# Fitting a nanobody to a Ciceribacter ABM domain protein

How does a binder hold a surface that is part helix and part strand, where greasy side chains lie beside charged ones and exposed backbone? Covering the greasy parts releases water, but any polar group buried along the way needs a new partner. That is the problem this ABM domain-containing protein from Ciceribacter sets our nanobody.

Target sequence: MEKAYELVVYDVADRESAIAARESIKAILSTFPGYLGWRTLAAADGSAKLADMVTWRSLDDAKSAAKKVESDPAFAPFMAHVAGINLMGHFSEV

Starting nanobody: DVQLQASGGGSVQAGGSLRLSCVASQNLDFSYFLGWYRQVPGSQRERVALIYGGFTAYAGSVEGRFTISRDNAKNSIYLQMNNLKPEDSAVYYCRAFNINDYWGQGTQVTVSS

Computed backbone of the complex, before any changes:
Amino acid sequence: MEKAYELVVYDVADRESAIAARESIKAILSTFPGYLGWRTLAAADGSAKLADMVTWRSLDDAKSAAKKVESDPAFAPFMAHVAGINLMGHFSEV
Amino acid sequence: DVQLQASGGGSVQAGGSLRLSCVASQNLDFSYFLGWYRQVPGSQRERVALIYGGFTAYAGSVEGRFTISRDNAKNSIYLQMNNLKPEDSAVYYCRAFNINDYWGQGTQVTVSS
């Protein structure tokens, strides 16, 4: 199986609150099948924009994780910070 | 492309209720964040309600008074607004977004003292 690199760039309502909410879900996400890692980023210019790169063992694992996130109330506080999605995709290492 | 049509605004006395509706031109699956926003002239739009998957969230100023809901069979999103206050007067917009981003045209809500 080829690893999947999930990249998301998104606007948030409040930069610092969104970063804290993102930190609060790291332990839960790390228990999902196929999870390999998560690099958490924030816009270097200080704006209310965050980015994530989540690495999964496979694309199927990434897709399954997305469905679990949609239904798990533990992610609700983090999802409430999302104000817009600028980029969302899955990539392979070359 | 998705088109959103908002309706249900109007004038009401303080303490009254209104229900806003937003009809989408096609089905919006659960990948969309669905929201209601409001704007008074000279201010930025503020989000008052959000629904995503099985999750809802509200601005503190409307919590306990407003309820967002969806009806997938009718491709519709609703905002039930109870115990309305003059400060709730604004143009209300529905929004649906994921990587795509769609806005309704807005509907005016006016609450009199």

Every structure and every change in binding here comes from computation, with nothing measured at the bench. Numbering runs sequentially along each chain, not by an antibody scheme.

At the start, the binder's F33 (CDR1), Y52 and F55 (CDR2) gather around target M79, while F97 and I99 (CDR3) lie along target V82 to L87. Binder R47 (framework) and R95 (CDR3) hydrogen-bond to target backbone. Each mutant is made from, and compared with, the best design so far: the template.

## S to H at position 31, F to L at 55, N to S at 98

Can you explain what these replacements do to binding?

Result: They enhance predicted binding, and this mutant becomes the template.

Binder F55 rests on target A76, M79 and A80; the smaller leucine settles against E70, S71, F75 and A76, while binder L50 picks up M79. Binder positions 31 and 98 only graze the target before and after. Better packing by leucine is a plausible cause, though it is not isolated.

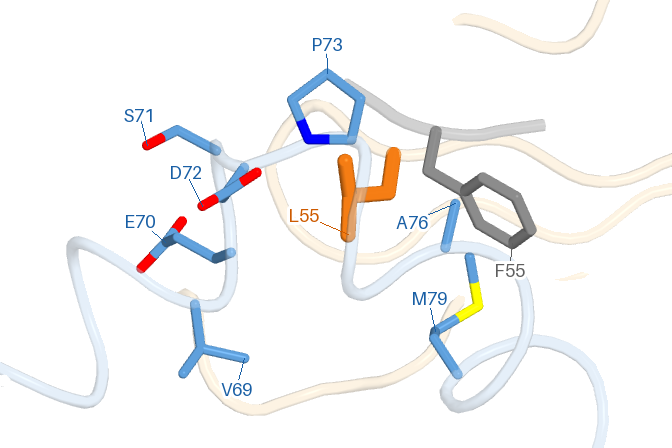
F to L at position 55 near target E70, S71 and A76, with the old side chain gray, the new one orange and target residues blue. These views use one predicted model apiece and draw its polar contacts as dashes; the description keeps to bonds found in a majority of the models.

## R to N at position 95, S to E at 98

What does this CDR3 pair do to binding?

Result: It weakens predicted binding sharply, so the template stays.

The mutant cannot be placed reliably on the target. Asparagine may be too short for binder R95's hydrogen bond to target A83 backbone, and glutamate brings charge near the greasy target I85 and M88.

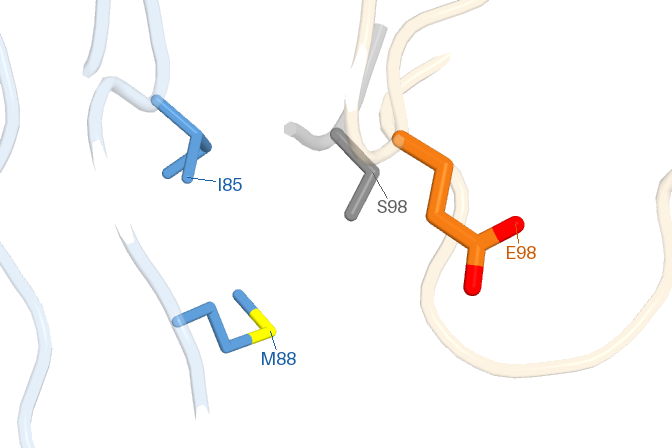
S to E at position 98 near target I85 and M88, overlaid on the template's pose.

## F to R at position 30, L to E at 55

Can you tell me what these replacements do to affinity?

Result: They lower predicted affinity greatly, and we keep the template.

No dependable pose emerges. Binder F30 and L55 both touch target E70 in the template, so a glutamate at 55 might be repelled there.

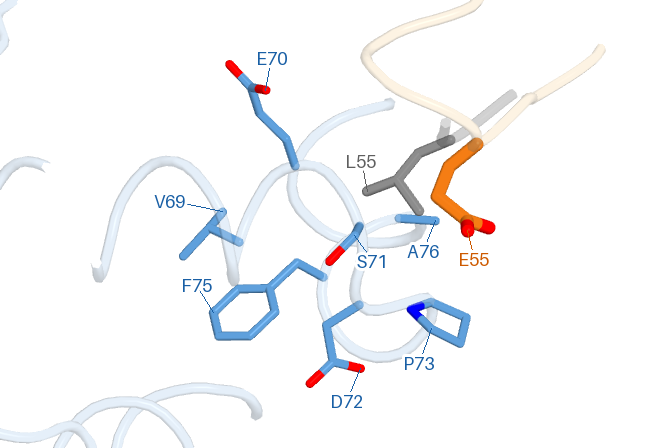
L to E at position 55 beside target E70, S71 and F75.

## Y to G at position 52, F to G at 97, I to P at 99

Is this change neutral for binding?

Result: No, it is predicted to be very detrimental and is dropped.

The docking becomes uncertain. The glycines remove the rings covering target E70, M79 and V82 to I85, and proline constrains the backbone where isoleucine meets target L87 and M88. Lost packing is the likely cost.

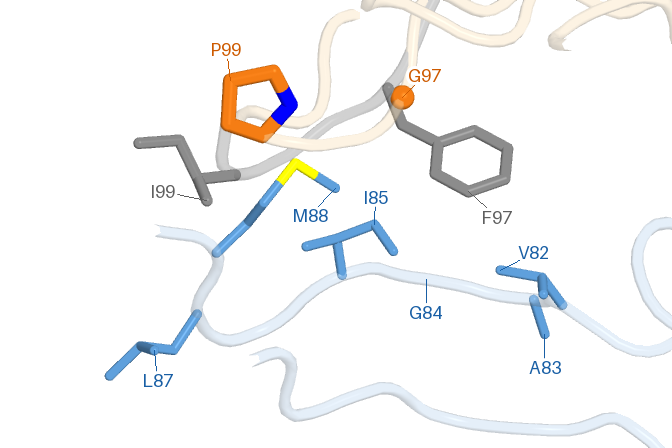
F to G at position 97 and I to P at 99 along target V82 to M88, overlaid on the template's pose.

## L to T at position 55, F to R at 97, S to F at 98

How do these replacements affect binding?

Result: They severely impair predicted binding; the template stands.

There is no trustworthy pose to inspect. Threonine offers the target helix less hydrocarbon than leucine, and arginine puts charge where binder F97 covers target V82 and I85. Either could hurt, as could the added bulk at 98.

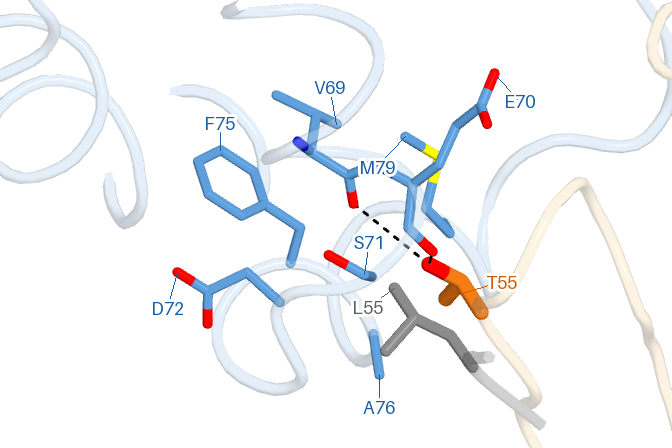
L to T at position 55 near target E70, F75 and A76.

## G to S at position 54, I to M at 99

What does this pair do to binding?

Result: It strengthens predicted binding, giving a new template.

Binder S54 keeps glycine's backbone-to-backbone hydrogen bond with target E70, and M99 meets target L87 and M88 as isoleucine does. These unchanged contacts do not explain the gain.

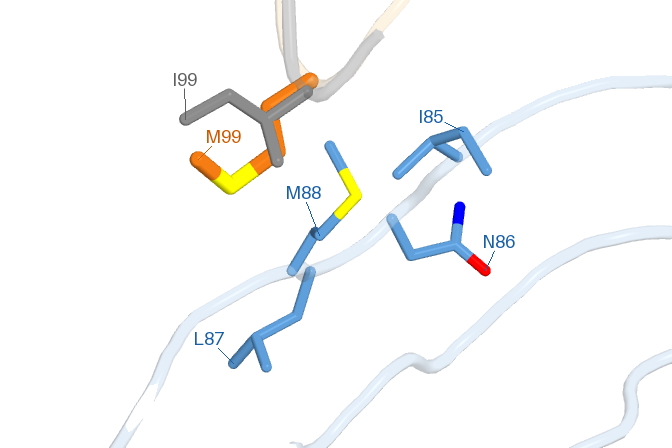
I to M at position 99 beside target L87 and M88.

## F to Y at position 30, L to Y at 50

What happens to affinity with these tyrosines?

Result: Predicted affinity falls, and neither is kept.

Both old residues touch the target only lightly. Binder Y30 now presses on target E70, and Y50 packs against M79 and A80 and hydrogen-bonds to A76 and A80 backbone. But binder F33 loses target I85, and binder A57 loses A80. The new contacts may come at the expense of the surrounding fit.

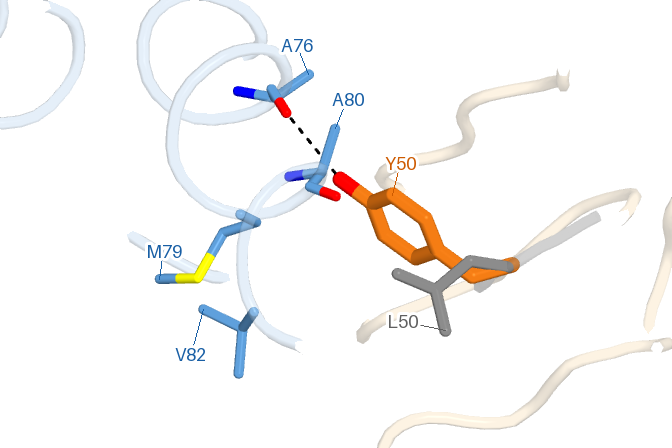
L to Y at position 50 near target A76, M79 and A80.

## L to R at position 55, M to F at 99

Are these replacements neutral for binding?

Result: No, they are predicted to be highly detrimental, so the template stays.

The binder's placement becomes unreliable. Binder L55 lies against acidic target E70 and D72, but also F75 and A76, which arginine may suit poorly. A rigid ring may also fit target L87 and M88 less well than methionine.

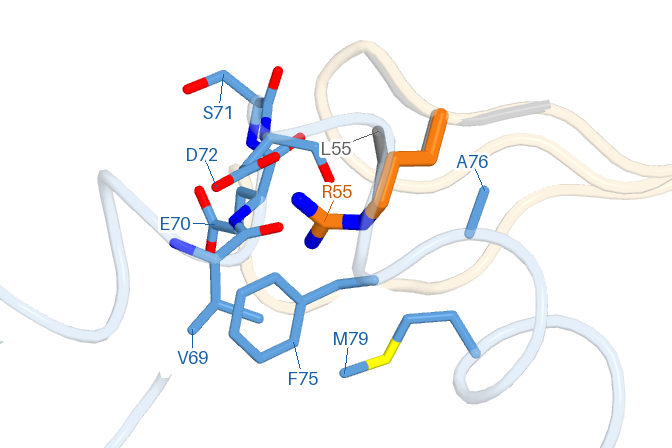
L to R at position 55 near target E70, D72 and F75, overlaid on the template's pose.

## F to H at position 30, Y to R at 52

Can you explain what this pair does to binding?

Result: It enhances predicted binding and becomes the template.

Binder R52 keeps tyrosine's packing against target E70 and M79 and adds a salt bridge to E70. Where F30 only brushes E70, H30 hydrogen-bonds to it, although binder H31 gives up its own bond there. Binder L55 also reaches M79. Pairing the carboxylate while keeping the methionine covered probably explains the gain.

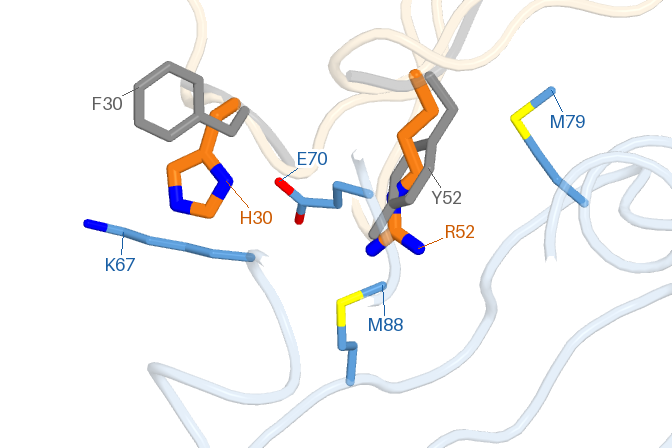
Y to R at position 52 and F to H at 30 near target E70 and M79.

## S to G at position 54, L to F at 55, M to V at 99

What do these replacements do to binding?

Result: They weaken predicted binding greatly and are discarded.

Binder position 54 loses its backbone bond to target E70, and F55 leaves E70 to F75 for its starting place on A76, M79 and A80. Binder V99 still meets target L87 and M88. Glycine makes that bond in an earlier template, so the shift at 55 may be what loosens CDR2.

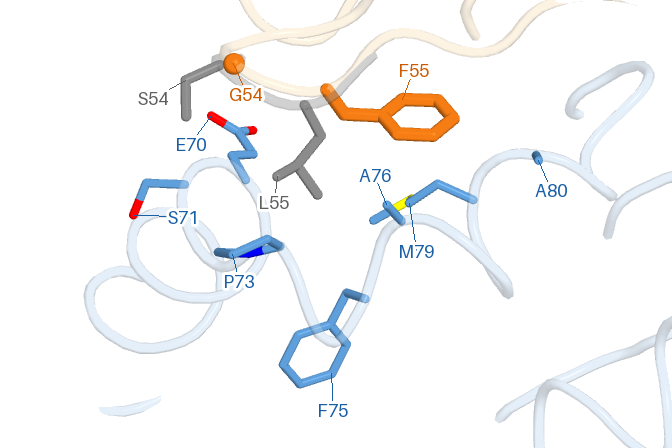
L to F at position 55 and S to G at 54 near target E70, A76 and M79.

## T to Y at position 56, F to V at 97

What does this pair do to affinity?

Result: It lowers predicted affinity steeply; we keep the template.

Binder position 56 stays peripheral. V97 touches target I85 and N86 but abandons F97's hold on V82 to G84. Despite some new contacts elsewhere, binder H30 loses target E70 and binder F33 loses V82, suggesting that the ring helps seat the whole binder.

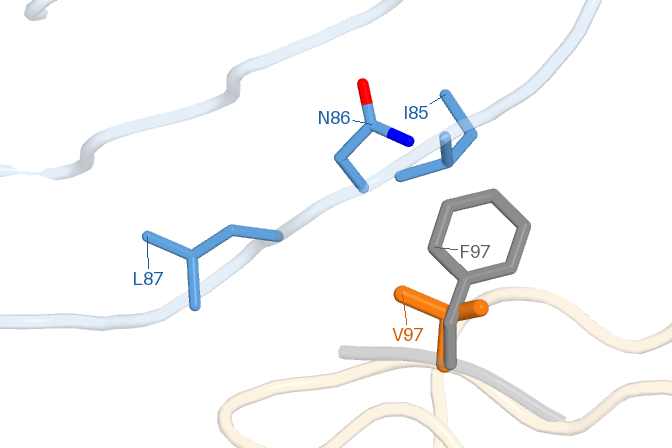
F to V at position 97 near target I85 and N86, with the old binder overlaid on the new pose.

## R to V at position 52, A to I at 57

Is this CDR2 change neutral for binding?

Result: No, it is predicted to be strongly detrimental and is dropped.

Binder I57 extends alanine's contact from target A80 to A76 and M79. However, V52 loses the E70 salt bridge and M79 packing, and binder H30 lets go of E70 too. The extra packing apparently cannot make up for this.

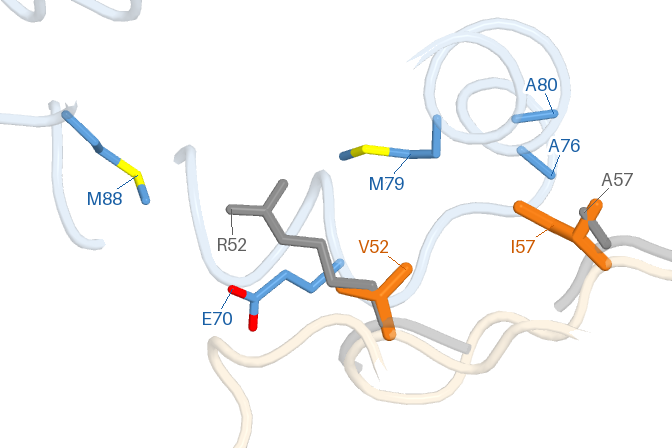
A to I at position 57 and R to V at 52 near target E70, M79 and A80.

## S to P at position 54, L to S at 55

How do these replacements affect binding?

Result: They badly impair predicted binding, so the template stands.

Binder P54, which has no backbone NH, loses the hydrogen bond to target E70 and leans on S71. S55 retains only target A76 and M79 from leucine's broad patch. Both losses probably loosen the grip on the helix.

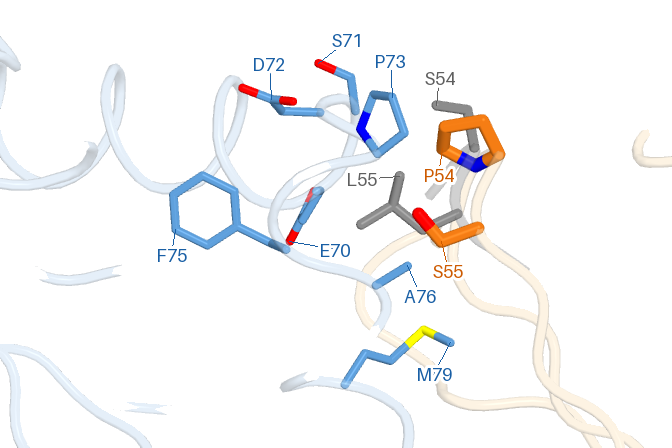
L to S at position 55 and S to P at 54 near target E70, S71 and A76.

## R to F at position 52, L to F at 55

What do these phenylalanines do to binding?

Result: They weaken predicted binding greatly, and neither is kept.

Binder F52 still covers target E70 and M79 but cannot form the salt bridge, though binder H31 regains its E70 bond. F55 spreads further than leucine, to target V69 and P73, while binder L50 and A57 lose M79 and A80. A wider footprint need not mean a better fit.

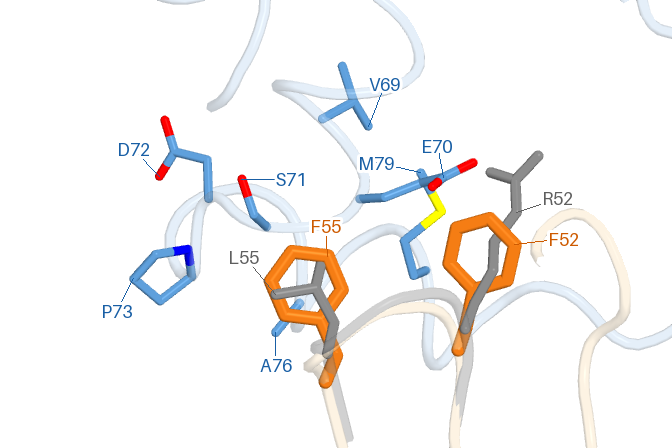
L to F at position 55 and R to F at 52 near target E70, P73 and M79.

## R to G at position 52, L to V at 55

What happens to affinity with this pair?

Result: Predicted affinity drops sharply; the template stays.

No convincing complex forms. Glycine removes the arginine paired with target E70, and valine has less reach than leucine, likely leaving E70 and M79 poorly covered.

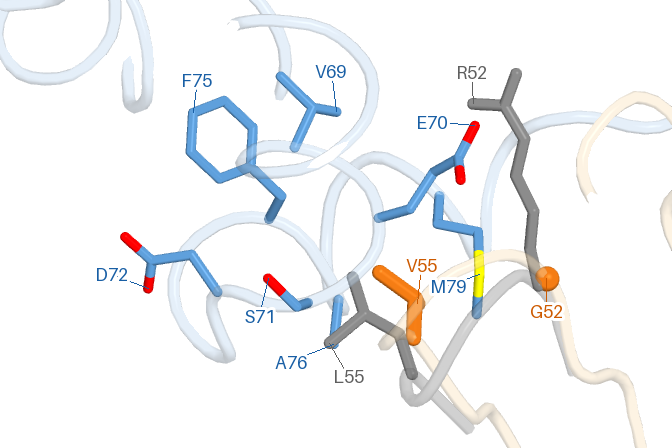
L to V at position 55 and R to G at 52 near target E70 and M79, overlaid on the template's pose.

## F to L at position 97, M to F at 99

Is this CDR3 change neutral for binding?

Result: No, it is predicted to be very detrimental and is set aside.

Both side chains remain hydrophobic, yet the pose becomes doubtful. Shape seems to matter: a flat ring over target V82 to I85, and a slimmer chain against L87 and M88.

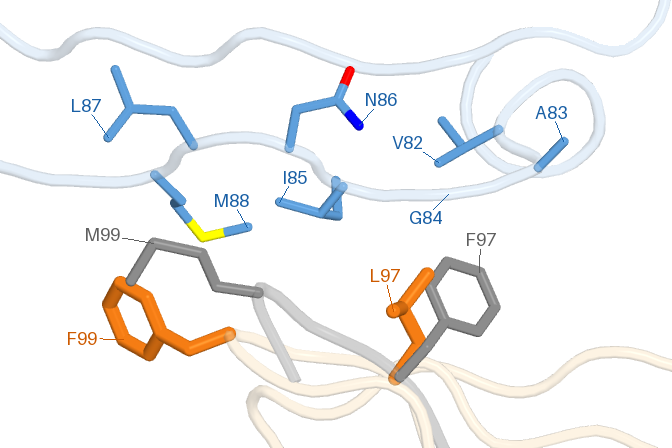
M to F at position 99 and F to L at 97 along target V82 to M88, overlaid on the template's pose.

## I to V at position 51, R to P at 52, S to W at 98

Can you explain what these replacements do to binding?

Result: They severely impair predicted binding and are not kept.

The binder finds no reliable position. Its I51 and S98 only skim the target in the template, so suspicion falls on proline, which cannot pair with target E70. Crowding by tryptophan remains possible.

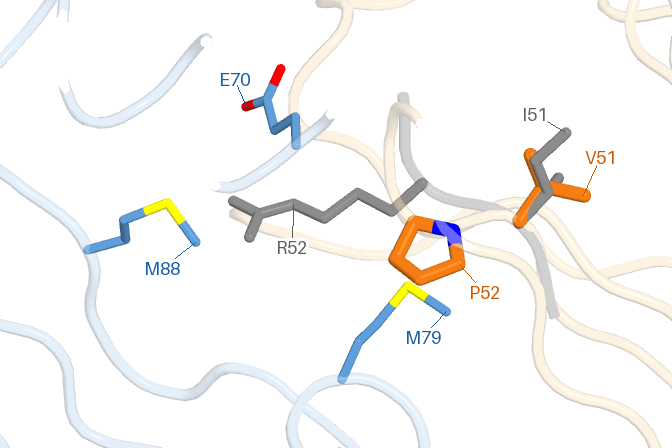
R to P at position 52 and I to V at 51 near target E70 and M79, overlaid on the template's pose.

## What this target wants

The best design carries F to H at position 30, S to H at 31, Y to R at 52, G to S at 54, F to L at 55, N to S at 98 and I to M at 99. It is predicted to bind far better than the start, with a confidently modelled interface.

Final nanobody: DVQLQASGGGSVQAGGSLRLSCVASQNLDHHYFLGWYRQVPGSQRERVALIRGSLTAYAGSVEGRFTISRDNAKNSIYLQMNNLKPEDSAVYYCRAFSMNDYWGQGTQVTVSS

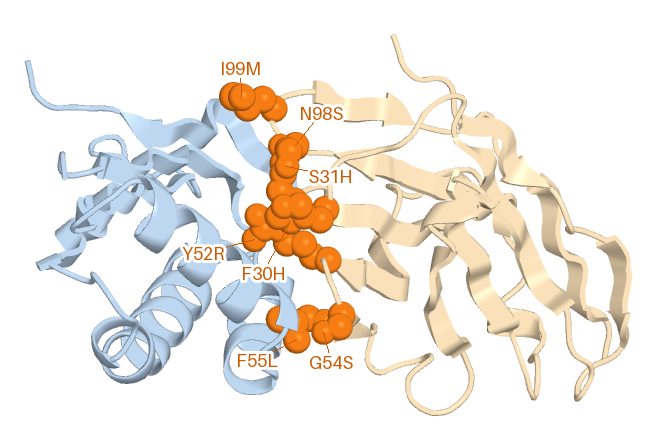
The final complex, with the target pale blue, the binder pale orange and side chains that differ from the start as orange spheres.

Because replacements always come in groups, individual preferences are inferences. Around target E70, the predictions favor histidine at binder position 30, arginine at 52 and a backbone hydrogen bond from 54. They favor leucine at binder 55 against the helix, with F33 and L50 covering target M79. Along the target strand, they favor phenylalanine at binder 97 and methionine at 99, with binder R47 and R95 bonding to the backbone of target A80, V82 and A83.

They disfavor shortening binder 52 or 97, putting charged, smaller or aromatic side chains at 55, placing proline at 52, 54 or 99, and adding bulk that displaces neighboring contacts.